The binder in these trials, a nanobody, covered a mixed surface on the bacillithiol system redox-active protein YtxJ: a small nonpolar patch where a loop meets a helix, bordered by histidines and acidic side chains.

Target sequence: MAIKLSSIDQFEQVIEENKYVFVLKHSETCPISANAYDQFNKFLYERDMDGYYLIVQQERDLSDYIAKKTNVKHESPQAFYFVNGEMVWNRDHGDINVSSLAQAEE

Starting nanobody: EVQLVESGGGLVQPGGSLTLSCAASGSSISGYSMAWYRQAPGKKRELVAGIDRKGGAVYADSVKGRFTISRDNAKNSVYLQMNSLRAEDTAVYYCAVWIDYPPYPVHWGQGTLVTVSS

Here is the predicted structure of the unmutated complex.
């Protein structure tokens, strides 16, 4: 299921304690982000796995932190895949779908 | 500061077509998601179509197959081609852009009226 992140400390704990982590930056009012969020949830459901998201309007400090940590320009929606605490894959906007999320694991 | 101006609305017969335009000024829209919304009298504003910075589009079920959203970043503009218009498409149509920084995550145009007379 998609689990909401509400702090930098929570985000860091998640990527430290779990070998494989998907994270989504979500813009609550944007229709493009709504579609990406639906695809993200569908992917997690089909794989019976947890993933994580933040609402960029609510968690600006976390959103900026992720951009700095990964050295990837902020987008919303934007999805990341972390392995052993390091970002190995990212996509944004319409490139976030069940197929592309599955490809991140390959 | 971005400003959005819609145009192309008017009176049209059922089954007819219109093309709406949204011209942006003050800032480039090339990096941002945009959308068309509509609001009929007494109803909530509803999504019609959205388009991401790469041209990928989403549509409300009620307009799929009839409406097409597009963008021309060189002209700093977004378009809505409306075909097979119906009376229920009568509304004020608004263009919107999402820029994630304060003070507002979304910027709206003033709207353009589309009337489909039965």
């Amino acid at each position: 299921m998609a689990i909401k992140l509400s702090s930098i400390d929570q985000f860091e704990q998640v990527i430290e304690e779990n070998k494989y982590v998907f994270v989504l930056k979500h813009s609550e009012t944007c229709p493009i982000s709504a579609n990406a969020y639906d695809q993200f949830n569908k992917f997690l459901y089909e794989r019976d796995m947890d993933g994580y998201y933040l609402i960029v309007q609510q968690e600006r400090d976390l959103s900026d932190y992720i951009a700095k940590k990964t050295n990837v320009k902020h987008e919303s929606p934007q999805a990341f895949y972390f392995v052993n605490g390091e970002m190995v894959w990212n996509r944004d906007h319409g490139d976030i779908n069940v197929s592309s999320l599955a490809q991140a694991e390959e | 500061e971005v400003q959005l101006v819609e145009s192309g609305g008017g009176l049209v017969q059922p089954g007819g077509s219109l093309t709406l335009s949204c011209a942006a000024s003050g800032s480039s829209i090339s990096g941002y998601s945009m959308a068309w919304y509509r609001q009929a009298p007494g109803k909530k504003r509803e999504l019609v179509a959205g388009i991401d910075r790469k041209g990928g589009a989403v549509y409300a079920d009620s307009v799929k197959g009839r409406f097409t959203i597009s963008r021309d970043n060189a002209k700093n503009s977004v378009y809505l081609q409306m075909n097979s218009l119906r009376a229920e498409d009568t509304a004020v149509y608004y263009c919107a852009v999402w820029i994630d920084y304060p003070p507002y995550p979304v910027h709206w145009g003033q709207g353009t009226l589309v009337t489909v007379s039965s």

All structures and binding outcomes here were computed, and none was measured in the laboratory. Residues are numbered sequentially along each chain, without an antibody numbering scheme.

At the start, the nanobody's framework residue Leu47 and its binding loops (CDR1 to CDR3) surrounded target Cys30, Pro31 and Ile32, while CDR2 also reached target Glu75, Asp92 and Asp95. Each trial altered the current lead, the best design so far, and its changes were carried forward only if predicted binding improved.

## Trial 1

When R53Q and V58F were introduced, predicted binding became far looser. Binder Arg53 had formed salt bridges with target Glu75 and Asp92 and rested against His93, while binder Val58 lay against target Ile32 and Asn35. The variant could not be placed reliably. Glutamine lacks the positive charge and phenylalanine may crowd the helix, so either change could have been responsible.

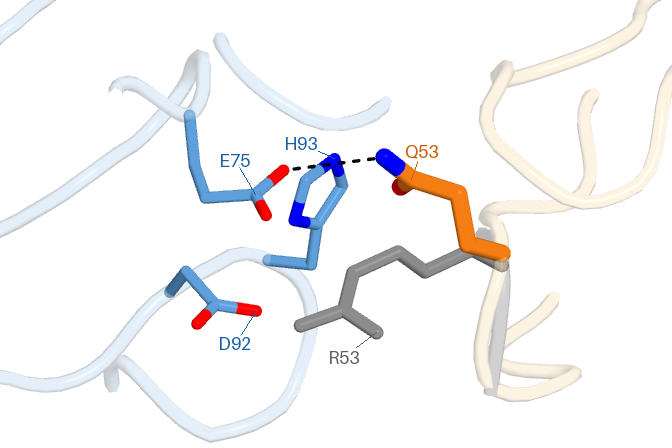
R53Q beside target Glu75, Asp92 and His93, with the old side chain gray, the new one orange and target residues blue. The close-ups each come from a single predicted structure, whose polar contacts are dashed; the discussion ignores those that don't recur across predictions.

## Trial 2

The variant with W98Q and P102E was predicted to bind far worse. In CDR3, Trp98 had covered target Thr29, Cys30 and Pro31 and hydrogen-bonded to Thr29, whereas binder Pro102 had no consistent partner. No dependable complex emerged. Polar glutamine is plausibly a poor cover for this patch, although the new glutamate may also have mattered.

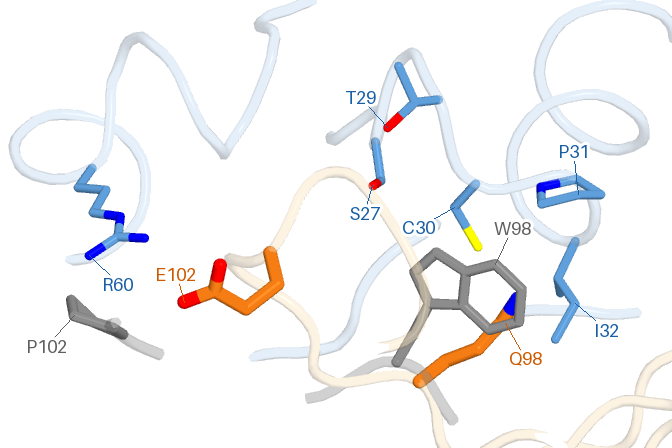
W98Q and P102E with target Thr29, Cys30, Pro31 and Arg60.

## Trial 3

For D52M, D100L and P105Y, the computed verdict was a large loss. Binder Asp52 had sat against target Ile32 and His93 and hydrogen-bonded to the Gly94 backbone. Binder Asp100 had hydrogen-bonded to target His74 and Ser76, while binder Pro105 made no stable contact. The variant's placement was uncertain, perhaps because methionine and leucine cannot reproduce the aspartates' polar bonds.

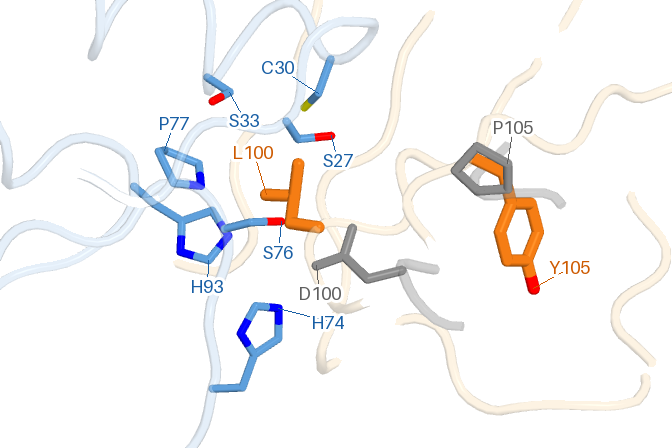
D100L and P105Y overlaid on the earlier pose, with target His74 and Ser76.

## Trial 4

A35P with W98S appeared highly detrimental to predicted binding. Binder Ala35 had only grazed target Pro31, which binder Trp98 also covered, and the variant found no convincing position. A small, polar serine would probably leave that patch exposed, and proline could distort the backbone at the end of CDR1.

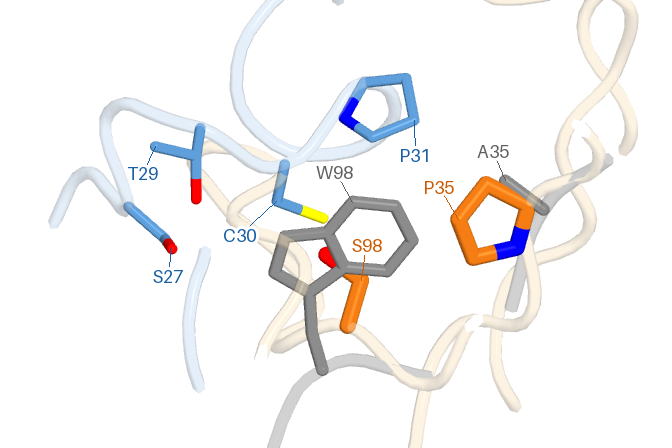
W98S and A35P overlaid on the earlier pose, with target Thr29, Cys30 and Pro31.

## Trial 5

Once R53K and G56N were made, the modelled interaction was strengthened. Binder Lys53 kept the salt bridge to target Glu75 and the contact with His93, but lost arginine's bridge to Asp92. Binder Gly56 had merely brushed target Ile32, whereas the new asparagine settled against target Gly94. That added packing may have helped, though neither change was tested alone. Both entered the current lead.

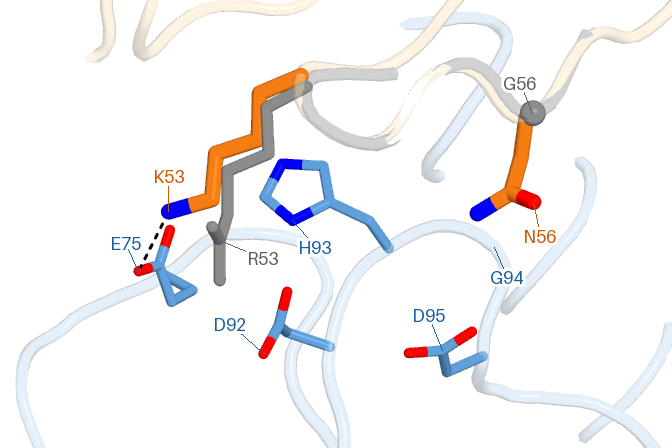
R53K and G56N with target Glu75, Asp92, His93 and Gly94.

## Trial 6

With K53H, N56G and W98F, predicted affinity worsened. Binder His53 still met target His93 but formed no salt bridge with Glu75, as expected of a mostly neutral side chain. Restoring binder Gly56 gave up the contact with target Gly94. Binder Phe98 preserved tryptophan's packing without its hydrogen bonds to target Thr29, and a new contact between that threonine and binder Val106 apparently did not offset these losses.

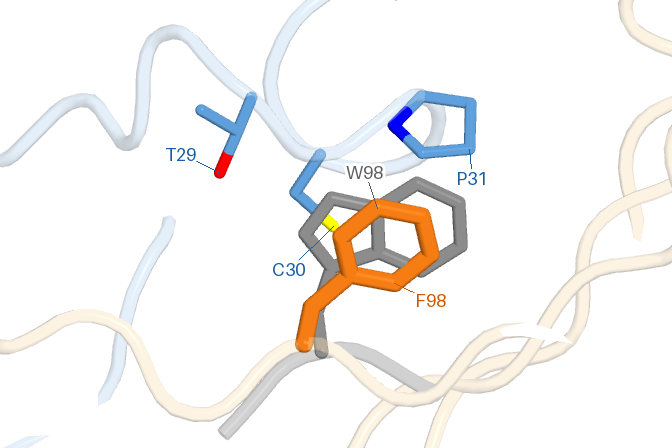
W98F with target Thr29, Cys30 and Pro31.

## Trial 7

Introducing A35V, D100V and P102S gave looser predicted binding. Binder Val35, like alanine, hardly reached target Pro31. Binder Val100 lost the hydrogen bonds to target His74 and Ser76, and binder Trp98 lost one to target Thr29.

Elsewhere in CDR3, the backbones of Ser102 and Pro103 gained hydrogen bonds to target Gln57 and Thr29 respectively, and binder Tyr101 gained packing against target Val56 and Ser63. New contacts thus did not guarantee a better design, possibly because the aspartate's bonds were worth more.

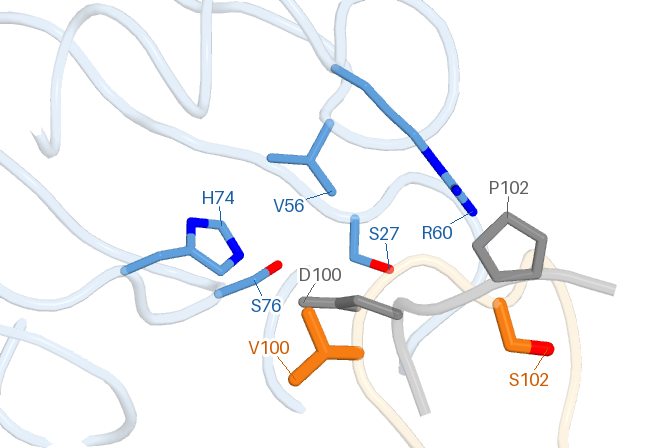
D100V and P102S with target Val56, Arg60, His74 and Ser76.

## Trial 8

The variant carrying D52S and K53R bound far worse in the prediction, and its position on the target was unresolved. Arginine at binder position 53 had already paired with target Glu75 in the starting design, so suspicion fell mainly on D52S. Serine may be too short to reach the target's Gly94 backbone while filling the space by Ile32 and His93.

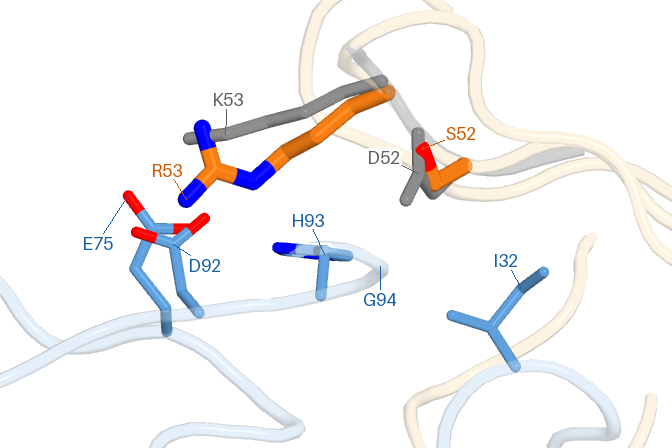
K53R and D52S overlaid on the earlier pose, with target Ile32, Glu75, His93 and Gly94.

## Trial 9

The computed verdict on G50V and Y101L was a large loss. Binder Gly50 had skimmed target Ile32, and binder Tyr101 had leaned on target Arg60. No reliable arrangement was found. Valine may not fit where glycine sat, and leucine lacks the flat ring that can lie against an arginine.

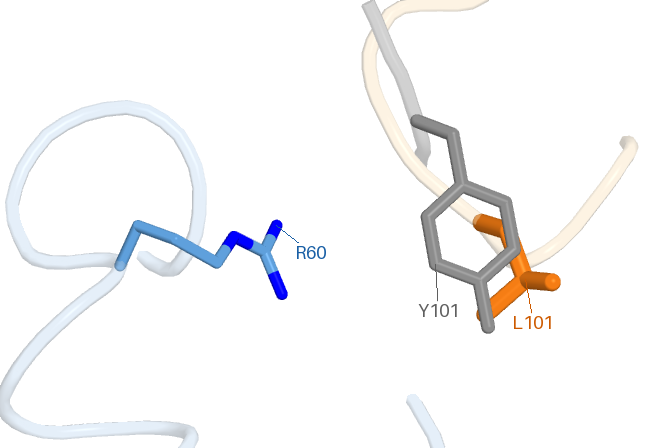
Y101L with target Arg60.

## Trial 10

K53S with N56K appeared strongly detrimental to modelled binding. Binder Lys53 had paired with target Glu75, and binder Asn56 had rested on target Gly94. The variant had no trustworthy placement despite an unchanged net charge, which suggests that the location of a positive charge in CDR2 matters.

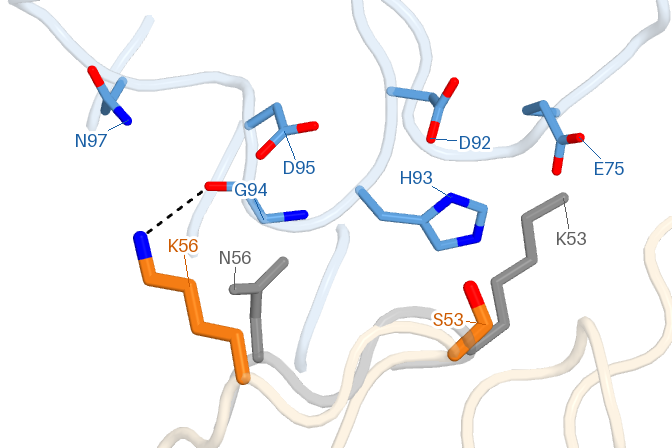
N56K and K53S with target Glu75, His93, Gly94 and Asp95.

## Trial 11

Once K53A and D100H were made, the predicted interaction was severely undermined, and no clear binding geometry remained. Alanine cannot replace lysine's salt bridge to target Glu75, and a bulkier histidine may not fit where aspartate bonded to target His74 and Ser76. Polar anchors in both CDR2 and CDR3 were probably disturbed.

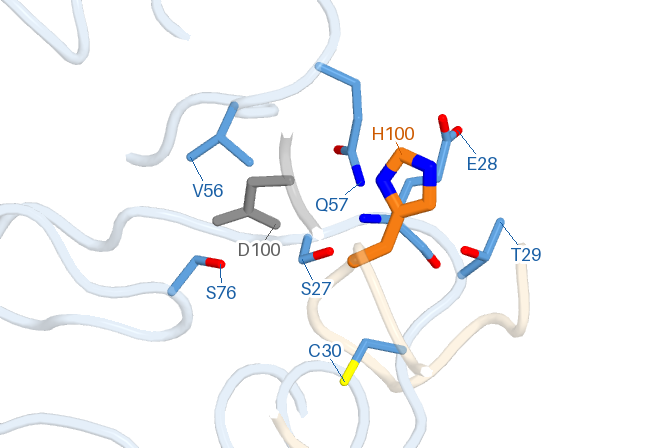
D100H overlaid on the earlier pose, with target Thr29, Gln57 and Ser76.

## Trial 12

With S33R and G50T, predicted affinity worsened sharply. Binder Ser33 had nestled against target Ile32, with binder Gly50 just within reach of the same residue. The complex could not be modelled with confidence. Both replacements are larger, so crowding around the isoleucine is a reasonable inference.

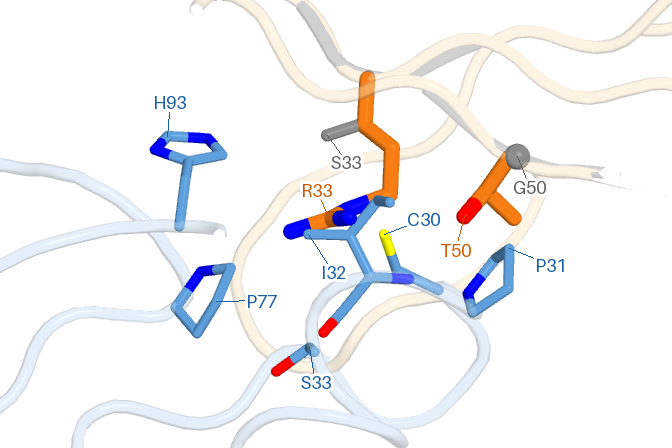
S33R and G50T overlaid on the earlier pose, with target Pro31, Ile32 and His93.

## Trial 13

When D52T, D100L and P105Y were introduced, computed binding was far looser, with no settled pose. Binder Pro105 had only brushed target Gln57, but the aspartates had hydrogen-bonded to target Gly94, His74 and Ser76. Threonine in place of methionine at position 52 did not rescue the combination from trial 3, and the individual effects remained entangled.

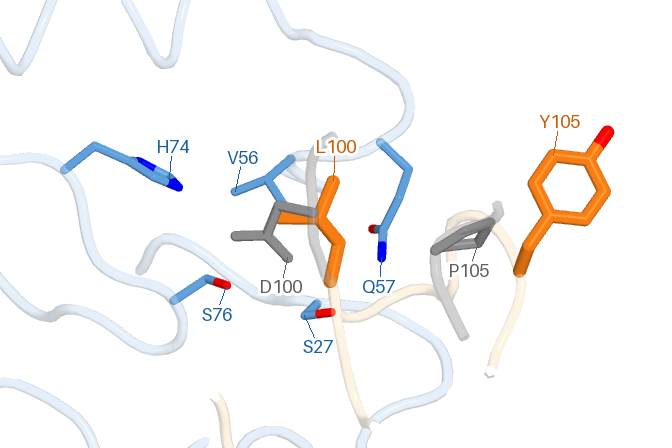
D100L and P105Y overlaid on the earlier pose, with target Gln57, His74 and Ser76.

## Trial 14

The variant with S33M, K54H and W98F was predicted to bind far worse and could not be positioned reliably. Binder Lys54 had formed salt bridges with target Asp92 and Asp95 and a hydrogen bond to the Asp92 backbone. Since binder Phe98 had allowed a defined complex in trial 6, the likelier causes were the lost charge or methionine crowding target Ile32.

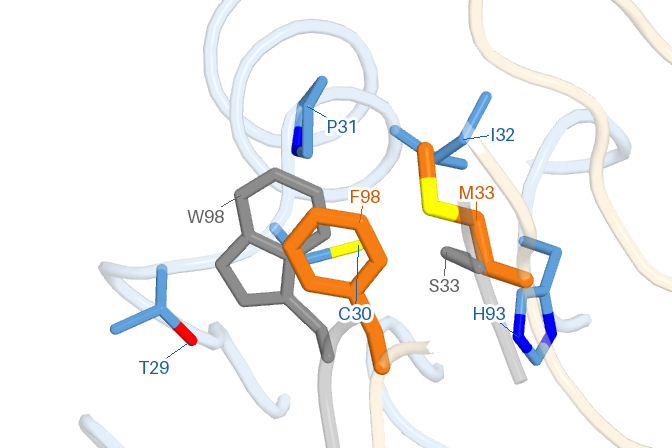
W98F and S33M with target Thr29, Cys30, Pro31 and Ile32.

## Trial 15

For A57T, W98I and P105T, the computed verdict was a large gain. Binder Ile98 kept the packing against target Cys30 and Pro31 but gave up tryptophan's contacts with Thr29. Meanwhile, binder Asp100 gained a hydrogen bond from its own backbone to target His74, bonded to the backbone of target Ser76 and packed against that serine.

A smaller side chain that was still nonpolar may have let CDR3 settle more closely. Neither new threonine held a steady contact, where binder Ala57 had made none and Pro105 had grazed target Gln57, so the contacts did not explain their role. All three changes entered the current lead.

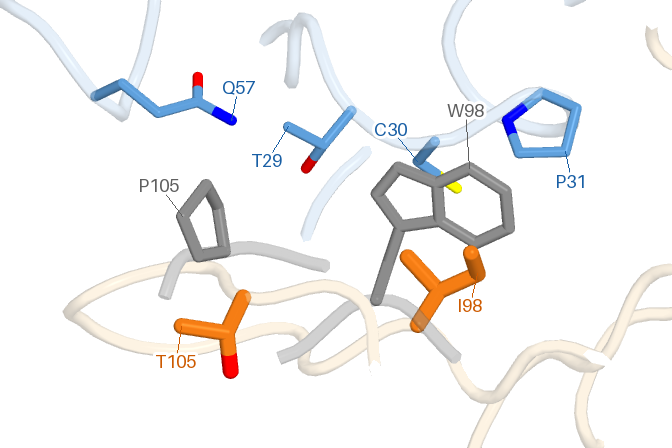
W98I and P105T with target Thr29, Cys30, Pro31 and Gln57.

## Trial 16

K54T, V58L and P102L together appeared highly detrimental to predicted binding. Binder Lys54 had bridged target Asp92 and Asp95, binder Val58 had fitted against target Pro31, Ile32 and Asn35, and binder Pro102 had met target Arg60. No credible pose emerged. Lost charge, extra bulk against the helix or a more flexible CDR3 could each have contributed.

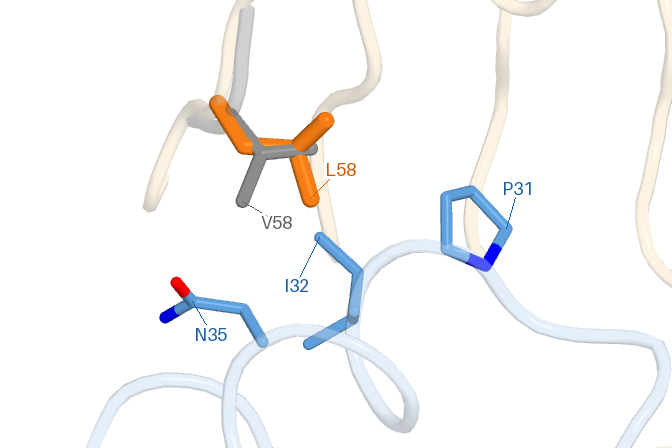
V58L overlaid on the earlier pose, with target Pro31, Ile32 and Asn35.

## What the predictions favor

The best design came from trial 15. It carried R53K, G56N, A57T, W98I and P105T and was predicted to bind far better than the start, with a confidently modelled interface.

Final nanobody: EVQLVESGGGLVQPGGSLTLSCAASGSSISGYSMAWYRQAPGKKRELVAGIDKKGNTVYADSVKGRFTISRDNAKNSVYLQMNSLRAEDTAVYYCAVIIDYPPYTVHWGQGTLVTVSS

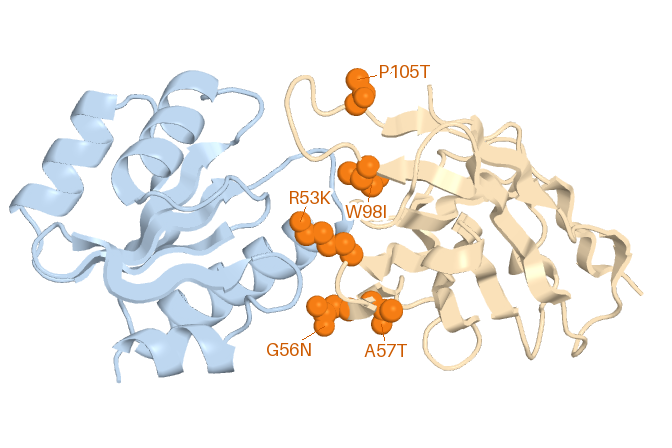
The final complex, with the target pale blue, the binder pale orange and side chains that differ from the start as orange spheres.

Because changes were always tested in groups, preferences at single positions are inferences. The predictions favor nonpolar cover for target Cys30, Pro31 and Ile32, supplied by binder Leu47, Val58 and Ile98. They favor positive charges at binder positions 53 and 54, facing target Glu75, Asp92 and Asp95. They also favor aspartates at binder positions 52 and 100, the first bonding to target Gly94, where binder Asn56 added packing, and the second to target His74 and Ser76. In the final CDR3, Pro102 also rested on target Arg60, while binder Tyr104 packed against target Val56 and Gln57 and hydrogen-bonded to Thr29 and His74.

On the binder, the predictions argue against bulk at positions 33 and 50, polar glutamine or serine at 98, neutralizing either CDR2 lysine, and replacing either anchoring aspartate.